Student: The target is the YcgL domain-containing protein CS022_00620 from Gammaproteobacteria: MFCAIYKSSKKDGMYLYVKNKDDFSDVPEVLLSNFGKPQFAMMLNLAKREKLAVVDIEKVRQSLDEEGFFLQMPPLPDQTLAHIRAQNTKL

The starting design is a 91-residue minibinder: SYEKEFKKLAKEYKNEINKLKKLLKKMIKKKVFSNIVNLLKNIIKGYTAKLKKILMIAKKNPQFIPQLIQVLKEHIKDMKQPYAFFKSFLN

Predicted complex (target, then binder):
């Protein structure tokens, strides 16, 4: 099973997965409004046992089967806490 | 004093997390898509864990409280973006 992955034009680090390339018919209009113009990124073969660093393939498969899309958000910002930890190391 | 400002901001941080929790309850009641609901759940878990770490660092290292104040301020500001995004699914 393949899916198509799109990058958000409005929100950096946000990605949208759909079953078929260029078919957004199952994606809620409010989601597309927040997402902006989808920018095609890649096709992904969900049948292979490859793992993405930030997504669970089984959760992607389940969401596509049940709801017709899967939305991936960027990780929470952590750089300021990491900065404090780095200062502790230098002290 | 830094300790007074830190306690005020830690309370404000908790209040912002509680706003996200209230929003989550509304999204579940309105049967918003499960992928979207789960995204907000993970964001709430993330900020809750970050606050716990900040409080622990402040207790063990009071000399870093001025820097931790900046971390609290940045995270409070950052939480406004997910609030607006997820609230849009209730319209």
């Amino acid at each position: 099973m393949f899916c198509a992955i799109y990058k958000s034009s409005k929100k950096d680090g946000m990605y949208l997965y759909v079953k078929n390339k260029d078919d957004f018919s199952d994606v809620p209009e409010v989601l597309l409004s927040n997402f902006g113009k989808p920018q095609f990124a890649m096709m992904l073969n969900l049948a292979k046992r490859e793992k993405l660093a930030v997504v669970d393939i089984e959760k992607v498969r389940q969401s596509l089967d049940e709801e017709g899309f899967f939305l991936q958000m960027p990780p929470l910002p952590d750089q300021t806490l990491a900065h404090i930890r780095a200062q502790n190391t230098k002290l | 004093s830094y300790e007074k400002e830190f306690k005020k901001l830690a309370k404000e941080y908790k209040n912002e997390i509680n706003k996200l929790k209230k929003l989550l309850k509304k999204m579940i009641k309105k049967k918003v898509f499960s992928n979207i609901v789960n995204l907000l759940k993970n964001i709430i878990k993330g900020y809750t864990a970050k606050l716990k770490k900040i409080l622990m660092i402040a207790k063990k290292n009071p000399q870093f409280i001025p820097q931790l104040i900046q971390v609290l301020k940045e995270h409070i500001k950052d939480m406004k973006q997910p609030y607006a995004f997820f609230k849009s699914f209730l319209n």

How does it sit on the target?

Tutor: The structures and effects we discuss are all computed predictions, with no binding measurements behind them. The binder uses its second and third helices and the loop just before them. Binder residues 33 to 39 lie along the target's Glu67 to Met73, while binder Phe85 and Phe89 cover a neighbouring patch that includes the target's Met14, Val30 and Leu31. Further along, both helices meet the target's stretch from Leu76 to Leu91.

Student: What does H75K do? The binder's His75, in the third helix, only grazes the target's Pro77.

Tutor: The modelled interaction gets much weaker, and the candidate has no reliable placement. So light a contact does not readily explain so large an effect.

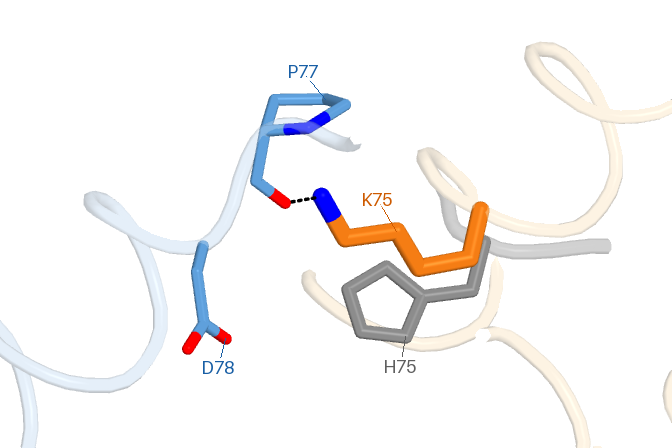
H75K is shown near the target's Pro77 and Asp78, with the old side chain gray, the new one orange and target residues blue. Each close-up shows one of several predicted models, with close polar atoms joined by dashes; the discussion ignores those that don't recur across predictions.

Student: Binder Lys50, in the second helix, rests against the target's Leu76 and forms a salt bridge with its Asp78. What about K50E?

Tutor: It is predicted to impair binding severely. Glutamate puts a negative charge beside Asp78, probably turning attraction into repulsion. Binder Tyr47 also leaves the target's Leu76, and binder Glu74 loses its hydrogen bond to the target's Thr80.

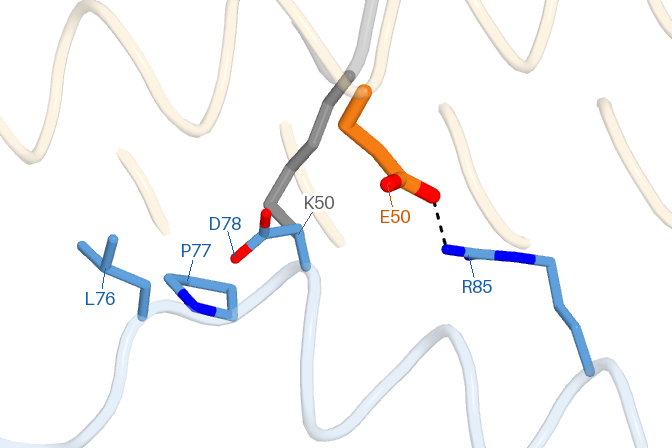
K50E is shown with the target's Leu76, Pro77, Asp78 and Arg85.

Student: A turn along, binder Lys53 sits near another positive charge, the target's Arg85. How does K53Q fare?

Tutor: Predicted binding is essentially unchanged, so the starting design stays. Glutamine hydrogen-bonds to Arg85, and binder Val71 reaches the target's Leu81, but relieving the repulsion is apparently not enough.

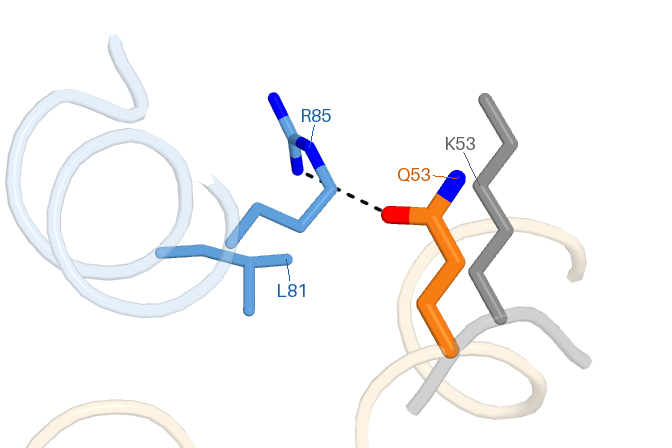
K53Q appears beside the target's Leu81 and Arg85.

Student: And S34D? Binder Ser34, at the start of the second helix, hydrogen-bonds to the target's Glu67 through both backbone and side chain.

Tutor: The modelled interaction becomes far weaker. No dependable pose emerges, plausibly because aspartate replaces a hydrogen-bond donor with a charge that repels Glu67.

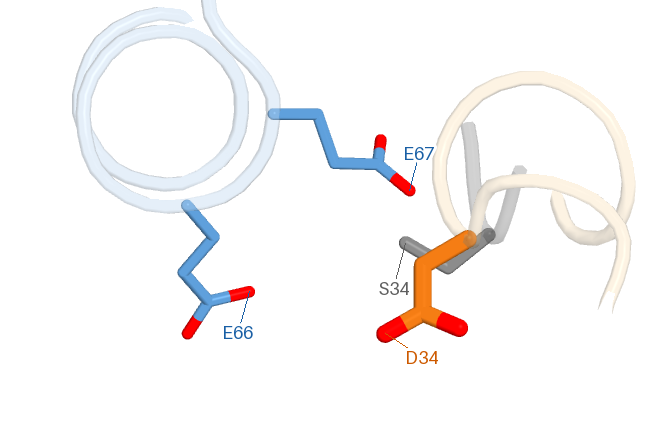
S34D is drawn with the target's Glu66 and Glu67.

Student: In the third helix, binder Val71 lies against the target's Thr80. What happens with V71Y?

Tutor: Binding is predicted to be badly impaired, and the binder's position becomes uncertain. A space suited to valine may be too tight for a tyrosine ring.

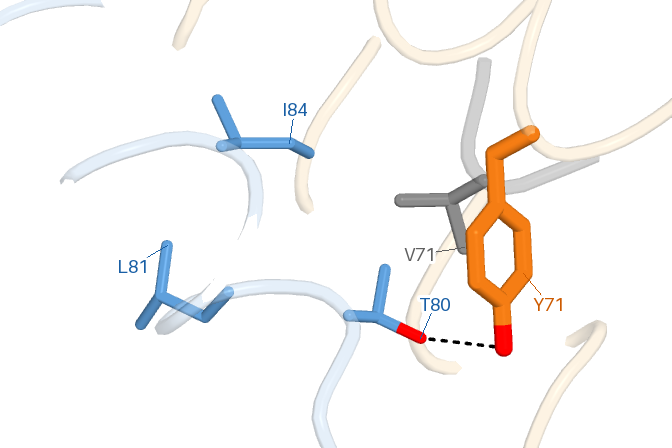
V71Y is shown among the target's Thr80, Leu81 and Ile84.

Student: Nearby, binder Leu68 just brushes the target's Ile84. What does L68F give?

Tutor: A weaker modelled interaction. Phenylalanine does settle against Ile84, but the distant binder Phe85 loses contact with the target's Met73. The extra bulk may shift how the helix lies.

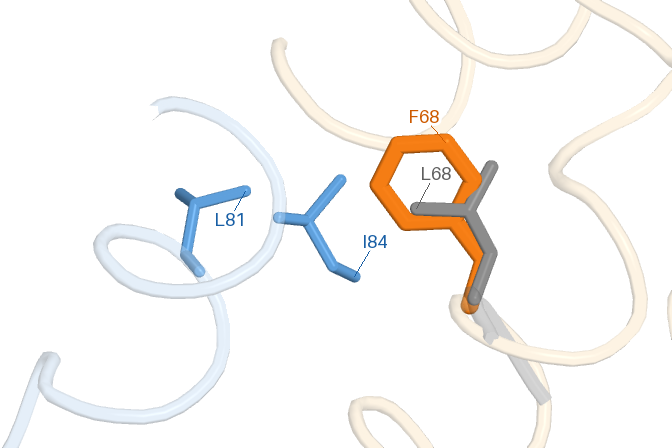
L68F appears with the target's Leu81 and Ile84.

Student: Binder Ile36, early in the second helix, touches the target's Phe69 and Leu71. What about I36S?

Tutor: This mutation is predicted to impair binding greatly, leaving no well-defined complex. Small, polar serine is probably a poor cover for those hydrophobic side chains.

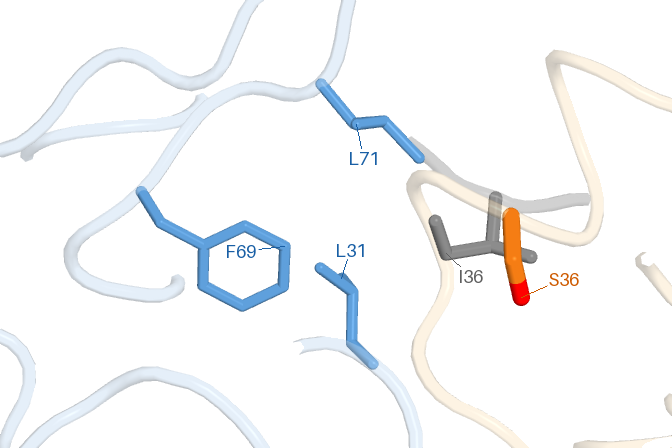
I36S is drawn near the target's Leu31, Phe69 and Leu71.

Student: Late in the third helix, binder Phe85 contacts the target's Lys11, Met14, Asn34, Leu71 and Met73. How does F85L compare?

Tutor: Here the modelled interaction is much weaker, with no trustworthy placement. Leucine is still hydrophobic, but it presumably cannot span this patch as the broad, flat ring does.

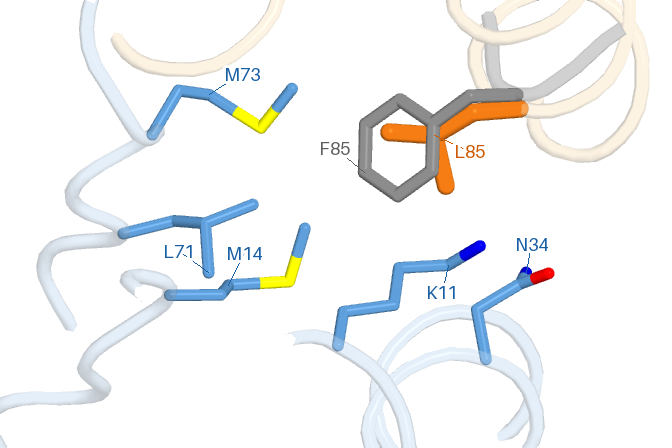
F85L is shown with the target's Lys11, Met14, Asn34, Leu71 and Met73.

Student: And the same exchange one turn later, F89L? Binder Phe89 rests on the target's Val30 and Leu31.

Tutor: It is predicted to impair binding sharply. Leucine keeps those partners and adds the target's Asn34, while binder Phe85 loses the target's Lys11. The shape of the fit may matter more than simply reaching the same residues.

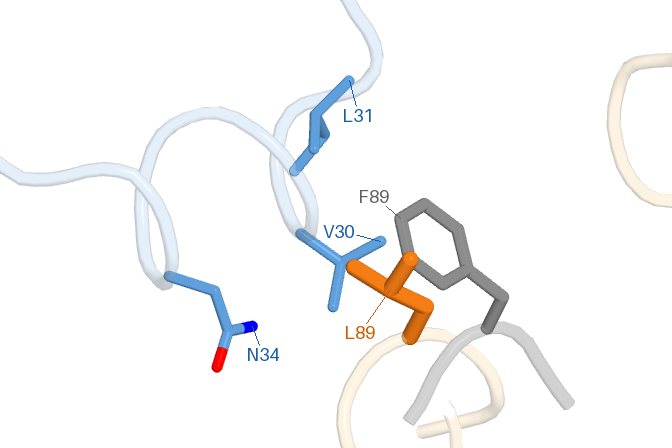
F89L appears beside the target's Val30, Leu31 and Asn34.

Student: Binder Phe33, in the loop before the second helix, meets the target's Pro28, Glu67 and Phe69. What does F33A do?

Tutor: The modelled interaction gets far weaker, and the binder finds no convincing position. Alanine removes a ring that probably anchors this loop.

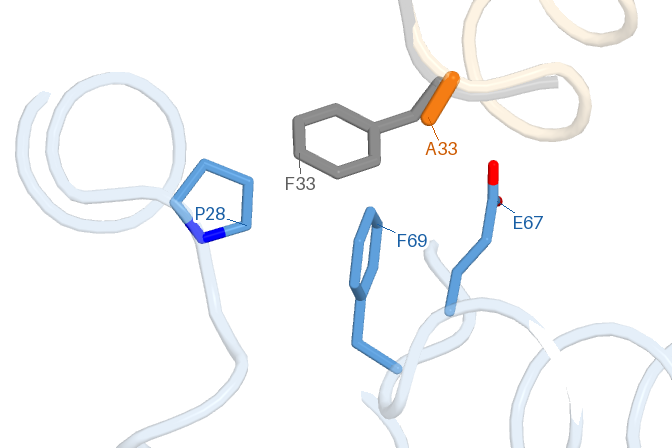
F33A is laid onto the earlier design's pose, with the target's Pro28, Glu67 and Phe69.

Student: Back at binder Phe89, over the target's Val30 and Leu31, what about F89Y?

Tutor: Predicted binding is heavily impaired, and the arrangement of the complex is unclear. Tyrosine adds only a hydroxyl, which may be costly to bury against nonpolar side chains. Together with the leucine candidate, this suggests a preference for a plain aromatic ring.

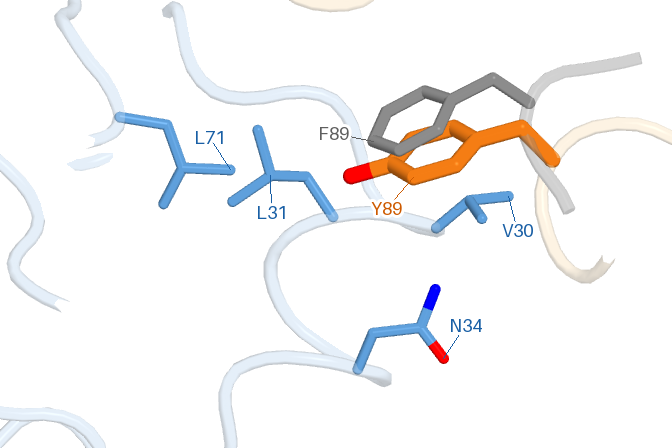
F89Y is drawn with the target's Val30, Leu31, Asn34 and Leu71.

Student: K53E reverses the charge of binder Lys53, next to the target's Arg85. What follows?

Tutor: The modelled interaction gets stronger, and this becomes the best design so far. Glu53 lies against Arg85 and forms a salt bridge with it. Binder Ile57 gains the target's Ile84 and Asn88, and binder Phe64 gains the target's Gln87. Since neutral glutamine makes little difference, the opposite charge is the likely source of the benefit.

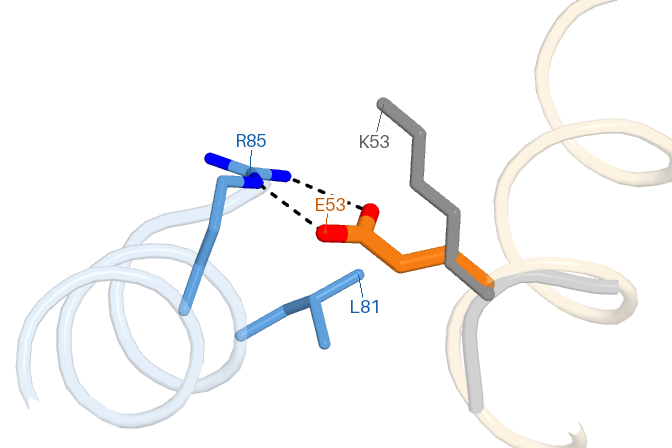
K53E is shown beside the target's Leu81 and Arg85.

Student: With K53E carried forward, what does N35F do? In the starting design, binder Asn35 touches the target's Phe70 and hydrogen-bonds to its Glu67 and the backbone of its Leu71.

Tutor: It is predicted to impair binding severely. The ring lies instead against the target's Pro28, Leu31 and Phe69. Binder Phe33 shifts from the target's Glu67 and Phe69 toward Val30, and binder Ser34 loses its backbone bond to Glu67. The new ring seems to compete for Phe33's place, and it cannot offer asparagine's side-chain hydrogen bonds.

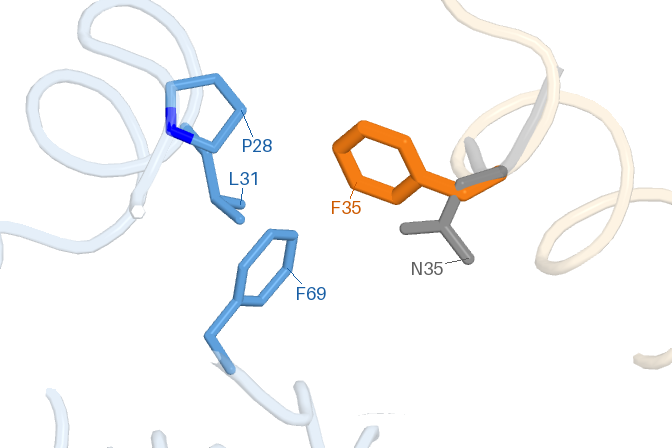
N35F is shown with the old binder laid onto the new pose, near the target's Pro28, Leu31 and Phe69.

Student: Binder Lys60, at the end of the second helix, scarcely reaches the target's Asn88. How about K60Q?

Tutor: That is predicted to improve binding, so it joins K53E in the best design so far. Gln60 hydrogen-bonds to Asn88. Both amides can donate and accept, which may make them better partners than Asn88 and a long, flexible lysine.

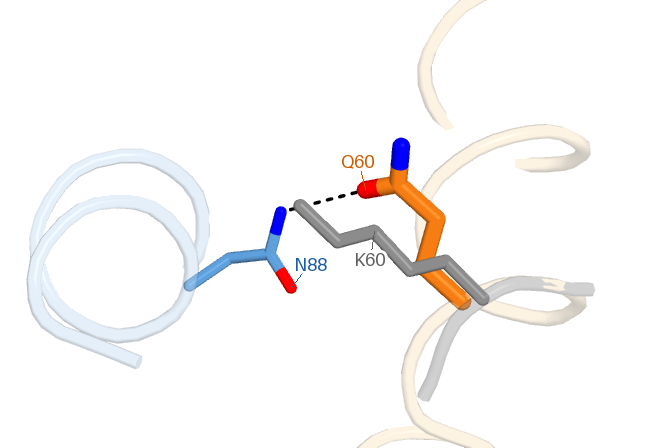
K60Q appears next to the target's Asn88.

Student: Binder Leu39, in the second helix, sits against the target's Leu71 and Met73. What is the effect of L39F?

Tutor: A much weaker modelled interaction. The ring keeps only Met73. Binder Ser34 gains a hydrogen bond to the target's Glu67, but binder Asn35 and Ile36 stop packing against the target's Phe69, and binder Glu53 leaves the target's Leu81. The larger side chain may wedge the helix away.

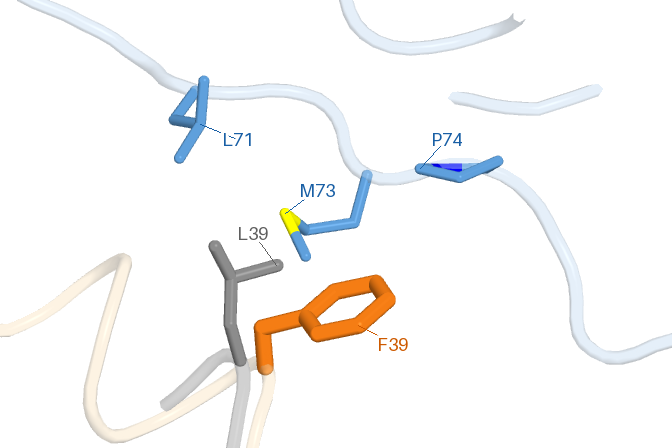
L39F is drawn with the target's Leu71, Met73 and Pro74.

Student: Binder Glu53 now touches the target's Leu81 as well as pairing with its Arg85. What does E53D do?

Tutor: It is predicted to impair binding. Aspartate keeps the salt bridge but loses the packing against both residues, and contacts around binder Asn35 rearrange. Glutamate's extra length appears to matter alongside its charge.

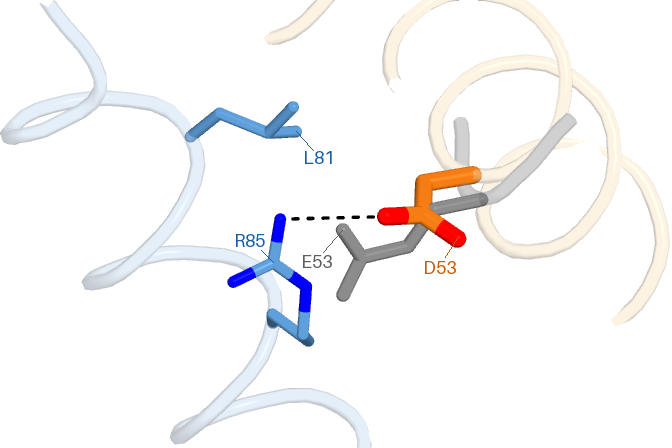
E53D is shown with the target's Leu81 and Arg85.

Student: And E53Q, replacing the same glutamate against the target's Leu81 and Arg85?

Tutor: Compared with the best design so far, the modelled interaction gets weaker. Glutamine hydrogen-bonds to Arg85 without the salt bridge or the packing. The position seems to favor length and negative charge together, and Glu53 stays.

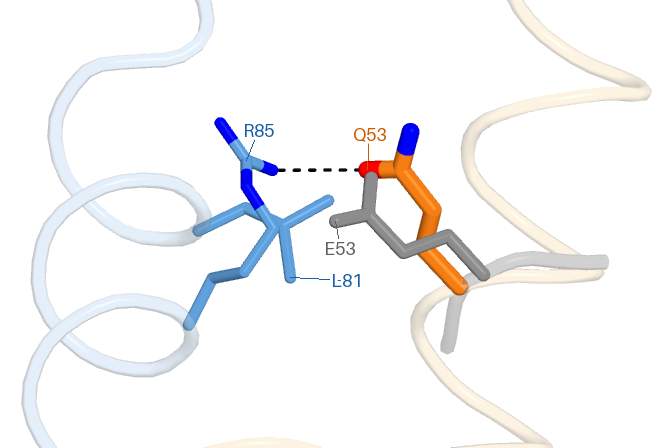
E53Q appears near the target's Leu81 and Arg85.

Student: In the third helix, binder Glu74 hydrogen-bonds to the target's Thr80. What about E74H?

Tutor: Binding is predicted to be impaired. Histidine makes no consistent contact with the target, and binder Asn35 again changes partners. The shorter, stiffer side chain probably cannot meet the hydroxyl of Thr80 as glutamate does.

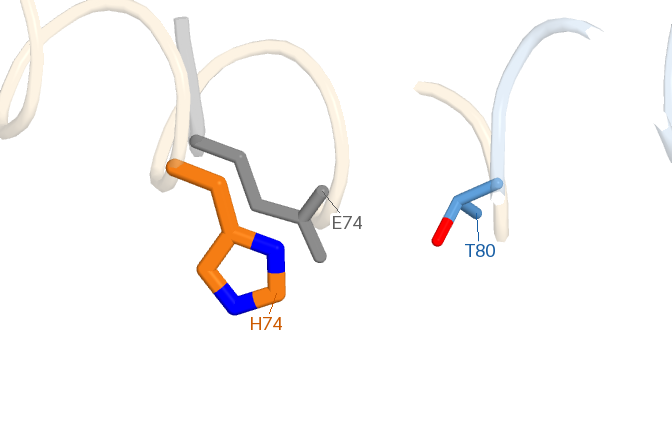
E74H is drawn beside the target's Thr80.

Student: What happens with L39A, where binder Leu39 contacts the target's Leu71 and Met73?

Tutor: The modelled interaction gets stronger, and the mutation is kept. Ala39 only skims Met73. Binder Asn35 trades a hydrogen bond to the target's Ser63 for one to the backbone of Leu71, although binder Ile36 loses Leu71. Binder His75 and Phe85 gain packing against the target's Pro77 and Leu31, respectively. A small residue may let the surrounding interface settle, which also fits the result with bulky phenylalanine.

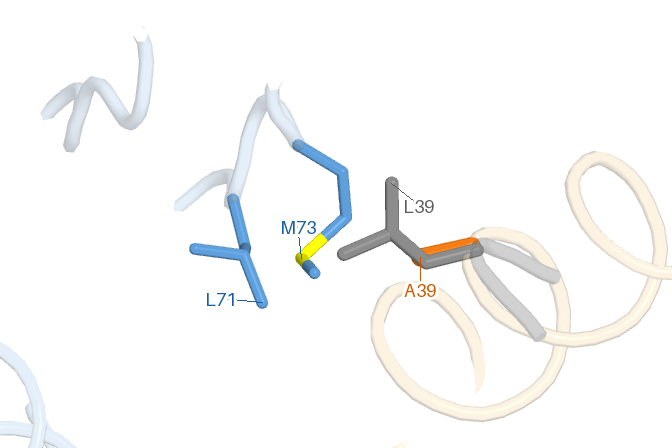
L39A is shown with the target's Leu71 and Met73.

Student: Which design is best overall?

Tutor: It is K53E+K60Q+L39A, with a confidently modelled interface and far stronger predicted binding than the start. Its sequence is: SYEKEFKKLAKEYKNEINKLKKLLKKMIKKKVFSNIVNALKNIIKGYTAKLKEILMIAKQNPQFIPQLIQVLKEHIKDMKQPYAFFKSFLN

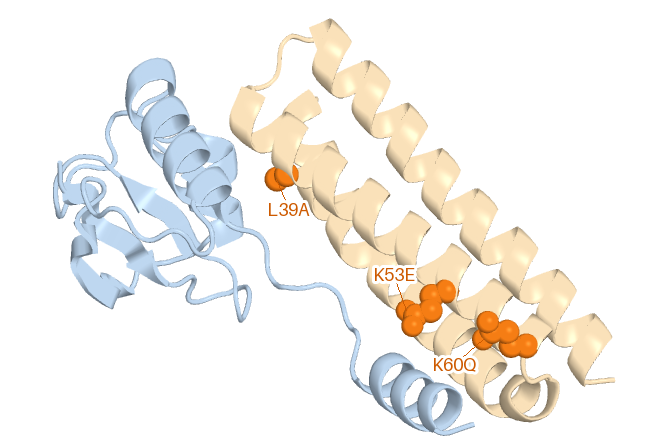
The whole final complex is shown with the target pale blue, the binder pale orange and the side chains of K53E+K60Q+L39A as orange spheres.

Student: So what does this target want from a binder?

Tutor: The predictions favor phenylalanine at binder positions 33, 85 and 89 and isoleucine at 36, covering the target's hydrophobic surface around Val30, Leu31, Phe69 and Met73. Beside them, they favor binder Ser34 and Asn35 for hydrogen bonds along the target's Glu67 to Leu71, and a small side chain at binder position 39.

Further along, they favor matched polar partners: binder Lys50 with the target's Asp78, binder Glu53 with the target's Arg85, binder Gln60 with the target's Asn88, and binder Glu74 with the target's Thr80.

On the binder, they argue against negative charge at 34 or 50, lysine at 75, histidine at 74, and aromatic rings at 35, 39, 68 or 71. They also disfavor shrinking the hydrophobic anchors or adding a hydroxyl to the ring at 89.